# Designing a minibinder against a Corynebacterium L7/L12 domain protein

The surface this binder covers is mostly helical and hydrophobic, with polar and charged side chains at its edges. It belongs to a ribosomal protein L7/L12 C-terminal domain-containing protein from Corynebacterium, and the 87-residue minibinder meets it mainly through helices 1 and 3.

Target sequence, possibly one domain of the protein: MKFIYGFATLCFLLTAVTYYMGGRWGWGTAILILGIGTAILTYVEFKKPPRVEFTASVANSIPDDTKVEVARLKRDGDTVSATRCLREAVPGLSLPDAKDAVERFF

Starting binder: SSEFEAAVDELIDVLYELIMYAAQGSPELEEKIEETEEEAEEAAERLLQVVKENPDDPDAPDAYFFVLHVYLFLFIHRFVRAANANQ

Predicted starting complex, target first:
């Protein structure tokens, strides 16, 4: 995914350069805006943390106090708080995966 | 011409807005991003209509080329967004 944005950025920037070298500054600027935009989105995509799946290894890495709190919140019927608590303990865990983990493992 | 300038300015304004929302990466902005993608597509279509109505204008070939770049950008953006939602 991040490589398709990077390739697009390169293509847009080269096109903008071609316009500027040909003396067509207005159209070059319009394309340059797209190139800068895709460069920003490339940077954002590279900075995204990897998606974390809830595996047995991840479950074992969670502090026991946190596991007890998640289980307590679920038992009390507060699955929203249980899901949020689990997501805070496992950075990068998506909302659907956290809900599933609360339902299946707690 | 002024028709091309107006359509390009509108399109650039919407694209700027789209990029700013997308760069924040916030889940609560997802609906706004979708709405802005549609607005960008509509603005690109309006520029394309100006090209079709003024085919002899010296700006028409460059405007058409810009529309194609915008459609490519929107396609890539939507593709990456869909792939990220499925991870």
């Amino acid at each position: 995914m991040k490589f398709i944005y990077g390739f697009a950025t390169l293509c847009f920037l080269l096109t903008a350069v071609t316009y500027y070298m040909g003396g067509r500054w207005g159209w070059g600027t319009a394309i340059l805006i797209l190139g800068i935009g895709t460069a920003i989105l490339t940077y954002v995509e590279f900075k995204k943390p990897p998606r974390v799946e809830f595996t047995a290894s991840v479950a074992n890495s969670i502090p026991d106090d946190t596991k007890v709190e998640v289980a307590r919140l679920k038992r009390d019927g507060d699955t929203v708080s249980a899901t949020r608590c689990l997501r805070e303990a496992v950075p990068g865990l998506s909302l659907p995966d956290a809900k599933d983990a609360v339902e299946r493992f707690f | 011409s002024s028709e091309f300038e107006a359509a390009v300015d509108e399109l650039i304004d919407v694209l700027y807005e789209l990029i700013m929302y997308a760069a924040q990466g916030s889940p609560e902005l997802e609906e706004k991003i979708e709405e802005t993608e549609e607005e960008a597509e509509e603005a690109a279509e309006r520029l394309l209509q100006v090209v079709k109505e003024n085919p002899d204008d010296p700006d028409a070939p460059d405007a058409y080329f810009f529309v194609l770049h915008v459609y490519l950008f929107l396609f890539i953006h939507r593709f990456v967004r869909a792939a990220n939602a499925n991870q």

All structures and binding effects here are computed predictions, and none has been measured. Each candidate carries replacements made together on the current lead, initially the starting binder.

## The aromatic side chains of the target

Q: What happens with D59F, in a binder loop, and F65M, in helix 3?

A: The predicted effect is strongly negative. Originally, binder Asp59 lies against target Trp27 and binder Phe65 against target Tyr19. The candidate has no reliable modelled pose, so neither replacement can be singled out.

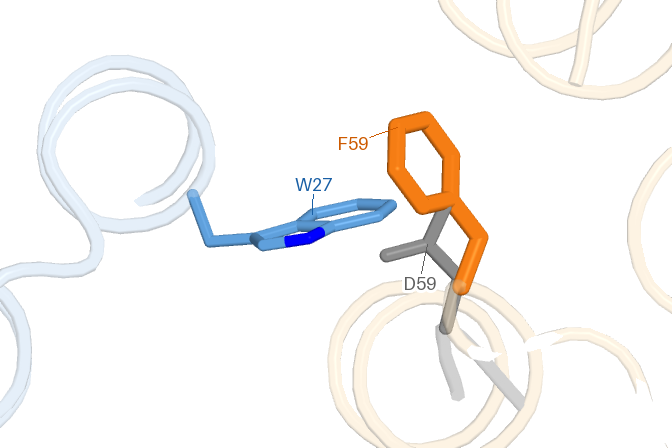
D59F is shown beside target Trp27, with the old side chain gray, the new one orange and target residues blue. The close-ups each come from a single predicted structure, whose polar contacts are dashed; the discussion ignores those that don't recur across predictions.

Q: How do A22S in helix 1 and L72F in helix 3 fare?

A: This is a better predicted binder and becomes the current lead. Binder Leu72 touched target Phe12, while the larger Phe72 also reaches target Ala8, which may fill that hydrophobic patch more fully. Binder Ser22 only grazes the target, and binder His77 loses its hydrogen bond to target Tyr5.

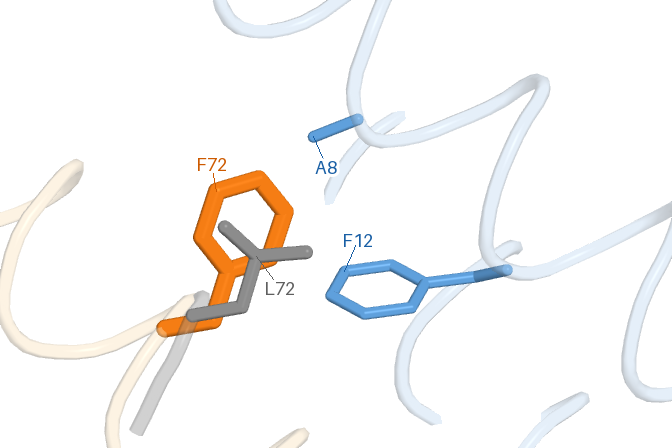
L72F is shown with target Ala8 and Phe12.

Q: What follows from I12V in helix 1 and H69F in helix 3?

A: The candidate is far inferior by the score. The shorter binder Val12 keeps target Ile33 but loses Ala30. Binder Phe69 adds target Thr15 to the histidine's contacts with Phe12 and Ile31, while binder Phe65 leaves target Tyr19. The bulkier ring may disturb its neighbors.

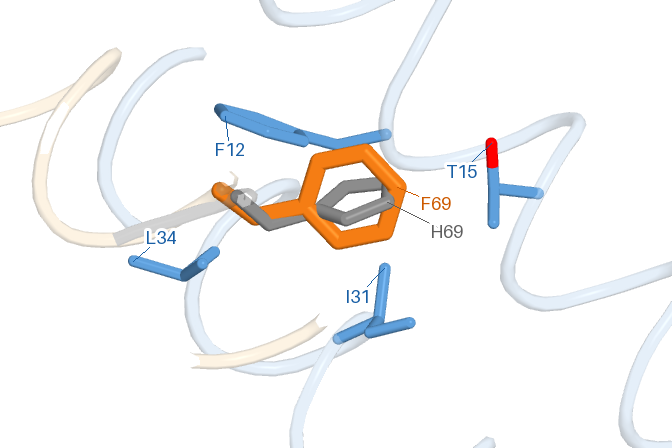
H69F is shown among target Phe12, Thr15, Ile31 and Leu34.

## Along helix 3 and across to helix 1

Q: What do H77Y and N84A, late in helix 3, do?

A: They give a poorer predicted binder. Binder Tyr77 rests on target Leu41, which histidine only brushed, but Ala84 cannot make the asparagine's hydrogen bond to target Glu45. Binder Asp59 also loses a hydrogen bond to target Trp27. The polar losses may outweigh the added packing.

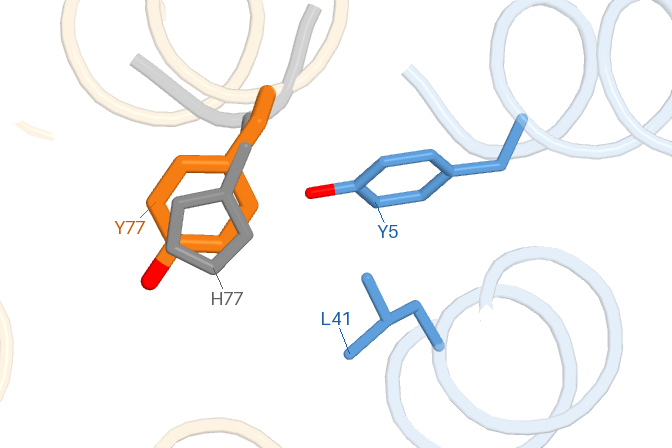
H77Y is shown with target Tyr5 and Leu41.

Q: How does the binder respond to D62P and H69N, both in helix 3?

A: The predicted effect is sharply negative, and no dependable pose emerges. In the current lead, binder Asp62 forms a salt bridge with target Arg24 and a hydrogen bond with Tyr19. Proline can do neither and may distort the helix. The effect of swapping His69 for asparagine cannot be separated from this.

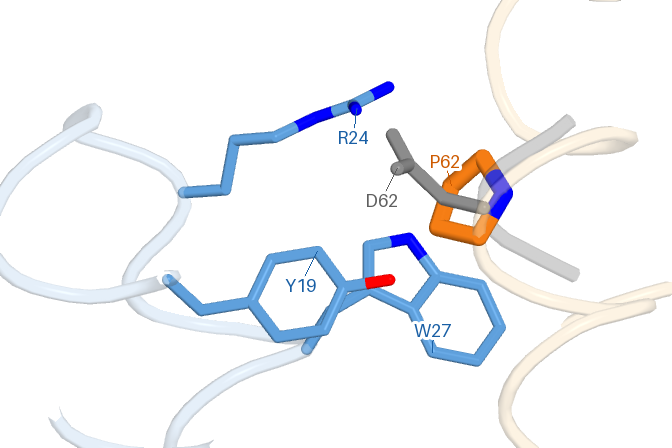
D62P is shown with target Tyr19, Arg24 and Trp27.

Q: What comes of pairing S22I with H69L?

A: By the score, the pair is inferior. Binder Ile22 settles on target Leu41, and binder Leu69 keeps the histidine's contacts with target Phe12 and Ile31. Binder Asn84 loses its hydrogen bond to target Glu45, a possible cost despite new packing elsewhere.

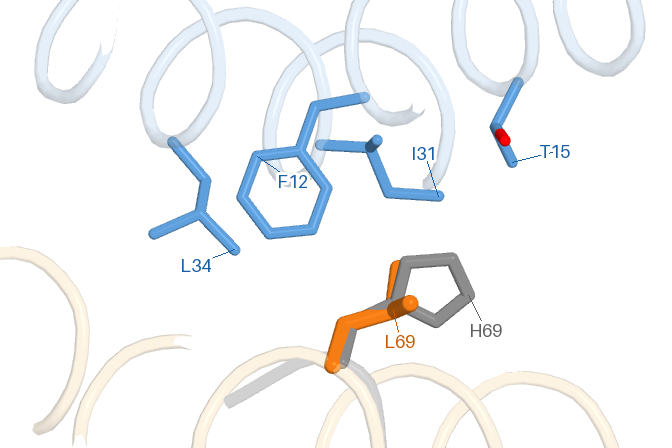
H69L is shown among target Phe12, Thr15, Ile31 and Leu34.

Q: What about L15R and A23I in helix 1, with F79L in helix 3?

A: The result is a much poorer predicted binder, with no trustworthy pose. Binder Leu15 and Ala23 had skimmed the target's hydrophobic helix, and Phe79 had touched target Met1 and Ile4. A charged arginine near target Leu34 is one plausible problem, though it is not tested alone.

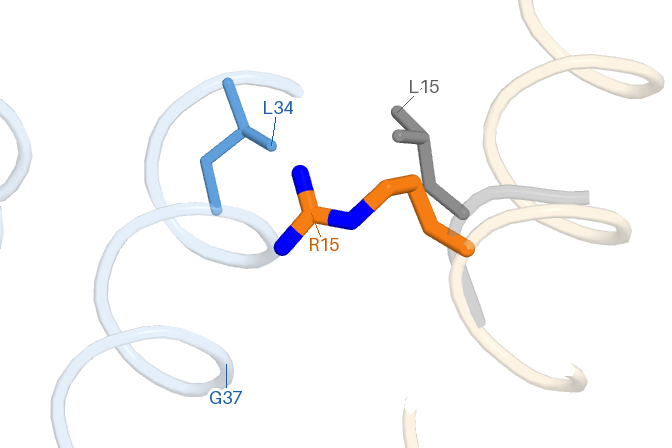
L15R is shown with target Leu34 and Gly37, with the variant laid onto the earlier design's pose.

Q: How do E17R in helix 1 and F79I in helix 3 compare with the current lead?

A: The predicted effect is positive, and both are carried forward. Binder position 17 makes no lasting target contact before or after. Binder Ile79 keeps target Met1 but gives up Ile4, so the contacts do not explain the gain.

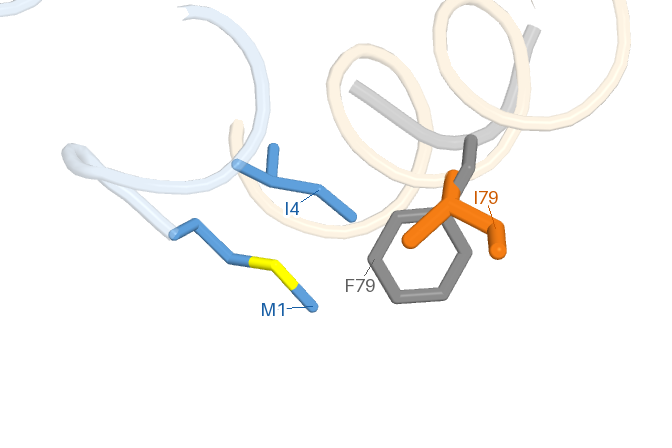
F79I is shown with target Met1 and Ile4.

Q: What do A23L in helix 1 and A85R at the end of helix 3 bring?

A: This candidate is greatly inferior by the score. Binder Leu23 presses on target Ile40 and Leu41, which alanine only skimmed, while position 85 still has no steady contact. Binder Phe73 loses target Thr38, suggesting that the extra bulk may shift the fit.

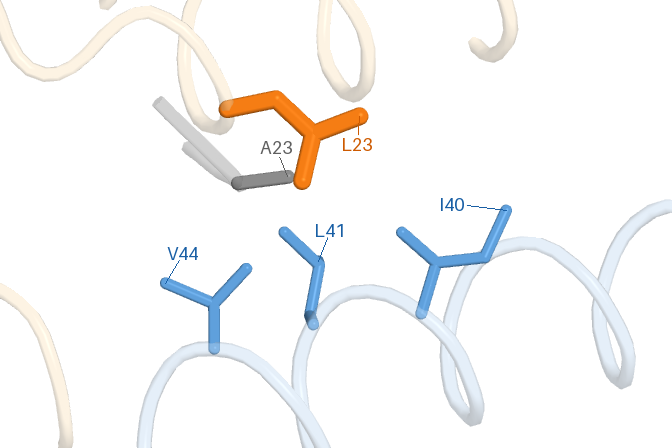
A23L is shown with target Ile40, Leu41 and Val44.

Q: What is the effect of H69S, F72V and V80F, all in helix 3?

A: It is predicted to be strongly negative, leaving no credible pose. Two binder side chains that covered target Phe12 shrink, while a large ring replaces the valine against target Tyr5. A gap, crowding or both could be responsible.

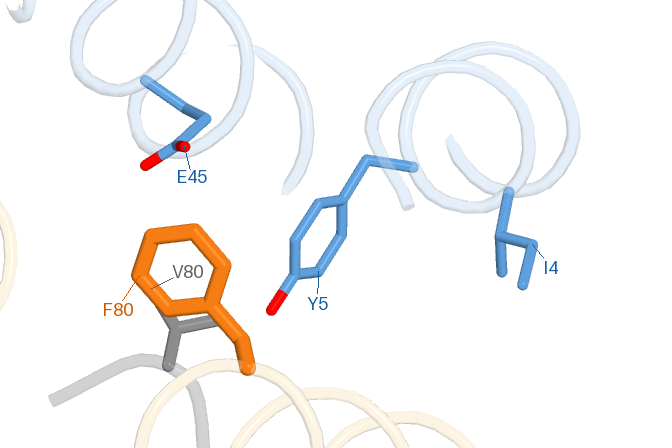
V80F is shown with target Ile4, Tyr5 and Glu45.

## The center of the interface and its polar edge

Q: How does D62Q fare alongside H69L?

A: Together they make a far poorer predicted binder. Neutral binder Gln62 still touches target Trp27 but loses the salt bridge to Arg24 and the hydrogen bond to Tyr19. Binder Leu69 retains the histidine's partners. Because H69L accompanied a smaller drop earlier, the lost polar contacts are a likely contributor.

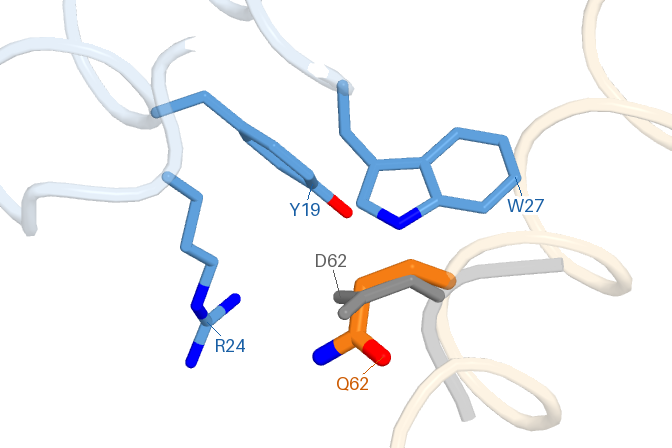
D62Q is shown with target Tyr19, Arg24 and Trp27.

Q: What happens when V8T in helix 1 accompanies H69F?

A: The score rates this candidate far inferior. Binder Thr8, more polar than valine, retains only a faint contact with target Trp27. Binder Phe69 again gains target Thr15 while binder Phe65 loses target Tyr19. The repetition suggests that phenylalanine fits poorly at 69.

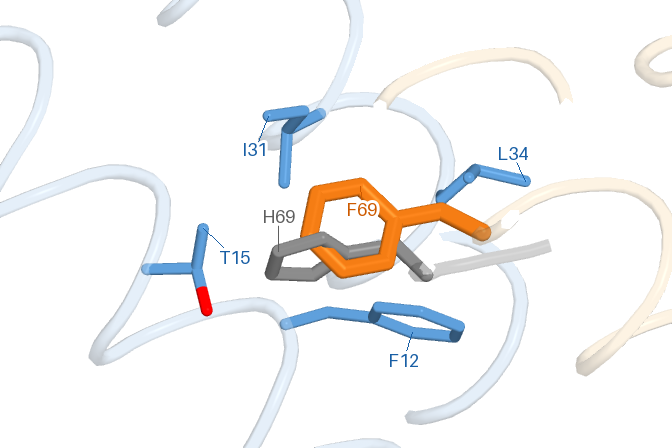
H69F is shown with target Phe12, Thr15, Ile31 and Leu34.

Q: What results from V8A and I19V in helix 1, plus H69N?

A: A better predicted binder results, and it becomes the current lead. Binder Ala8 keeps target Trp27, Val19 adds target Ile40 and Leu41 to Gly37, and Asn69 keeps target Phe12 and Ile31. Binder Phe65 gains target Thr15, although Phe72 loses target Ala8. The three smaller side chains may let the helices sit closer. Evidently Asn69 can be accommodated, which points to proline in the earlier D62P pairing.

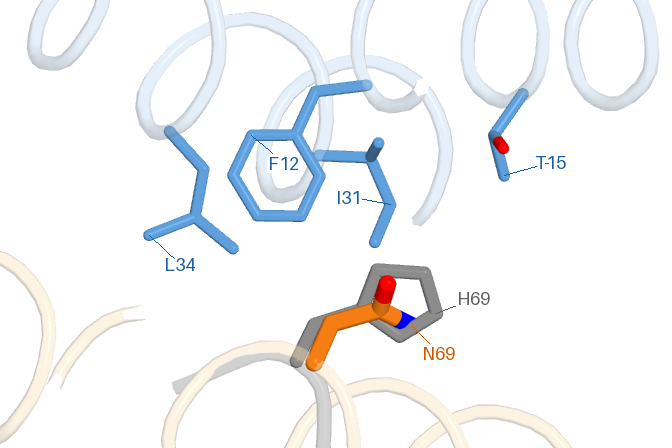
H69N is shown among target Phe12, Thr15, Ile31 and Leu34.

Q: What if N69H, F72L and I79F restore the original helix 3?

A: The predicted effect is negative. Binder positions 69 and 72 still touch target Phe12, and 79 still touches Met1. However, His69 lacks the contact with target Ile31, and binder Phe65 loses target Thr15. This supports Asn69, Phe72 and Ile79 as a group.

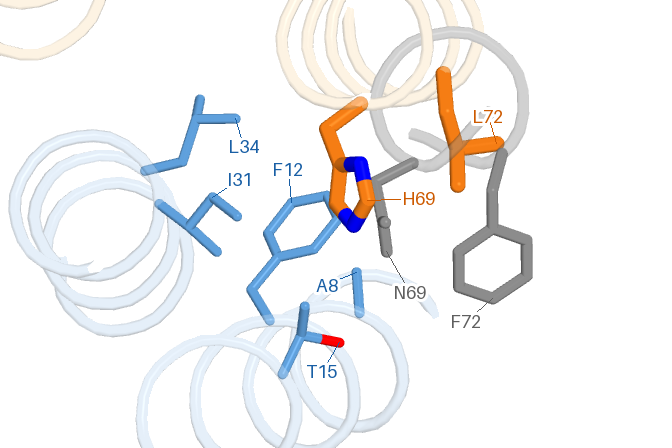
N69H and F72L are shown with target Ala8, Phe12, Thr15, Ile31 and Leu34.

## Helix 1 and the region around target Trp27

Q: How do S2P, F4N and L15F in helix 1 perform?

A: The candidate is superior by the score, and all three are kept. Binder Leu15 scarcely reached target Leu34, whereas Phe15 spans Ile33, Leu34 and Gly37. Glycine's lack of a side chain plausibly leaves room for the ring. Binder Asn4 sits more closely on target Trp27 than phenylalanine did, position 2 makes no steady contact, and binder Phe73 releases target Leu34.

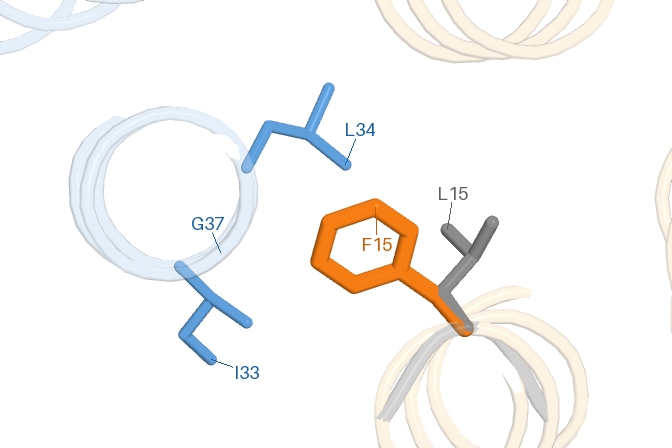
L15F is shown with target Ile33, Leu34 and Gly37, with the old binder laid onto the new pose.

Q: What do F15Q, P27L in helix 2, and D62N do together?

A: They yield a much poorer predicted binder. Polar binder Gln15 touches only target Leu34, and binder position 27 still makes no steady contact. Binder Asn62 hydrogen-bonds to target Arg24 but loses the salt bridge and the hydrogen bond to Tyr19. Both the reduced packing and the lost charge probably matter.

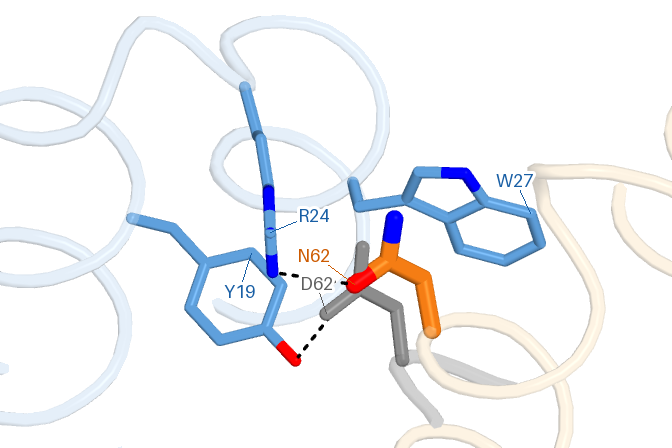
D62N is shown with target Tyr19, Arg24 and Trp27.

## What this target wants

The best design carries S2P, F4N, V8A, L15F, E17R, I19V, A22S, H69N, L72F and F79I. It is a far better predicted binder than the start, with a confidently modelled interface.

Its sequence: SPENEAAADELIDVFYRLVMYSAQGSPELEEKIEETEEEAEEAAERLLQVVKENPDDPDAPDAYFFVLNVYFFLFIHRIVRAANANQ

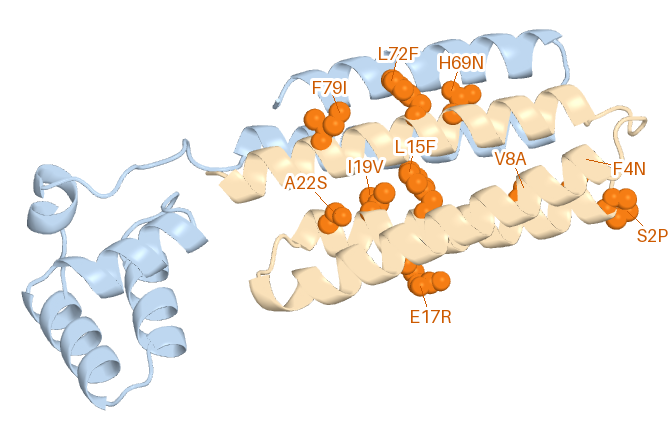
The final complex is shown with the target pale blue, the binder pale orange and side chains that differ from the start as orange spheres.

The predictions favor broad hydrophobic coverage, though no replacement was tested alone. In binder helix 1, Ile12, Phe15 and Val19 follow the target helix from Ala30 to Leu41. In helix 3, Phe65, Phe66, Phe72 and Phe73 provide aromatic packing, while Ile76, Ile79 and Val80 cover the target's N-terminal end. A compact asparagine appears to suit binder position 69, opposite target Phe12.

At the edges, the predictions favor a negative charge at binder position 62 for target Arg24 and Tyr19. They also favor keeping the hydrogen bonds from binder Asp59 to target Trp27 and from binder Asn84 to target Glu45.

They argue against neutral residues at binder position 62, polar or charged ones at 15, phenylalanine or leucine at 69, and extra bulk at 23. Added contacts often accompany a poorer prediction, so check what each replacement costs elsewhere on the interface.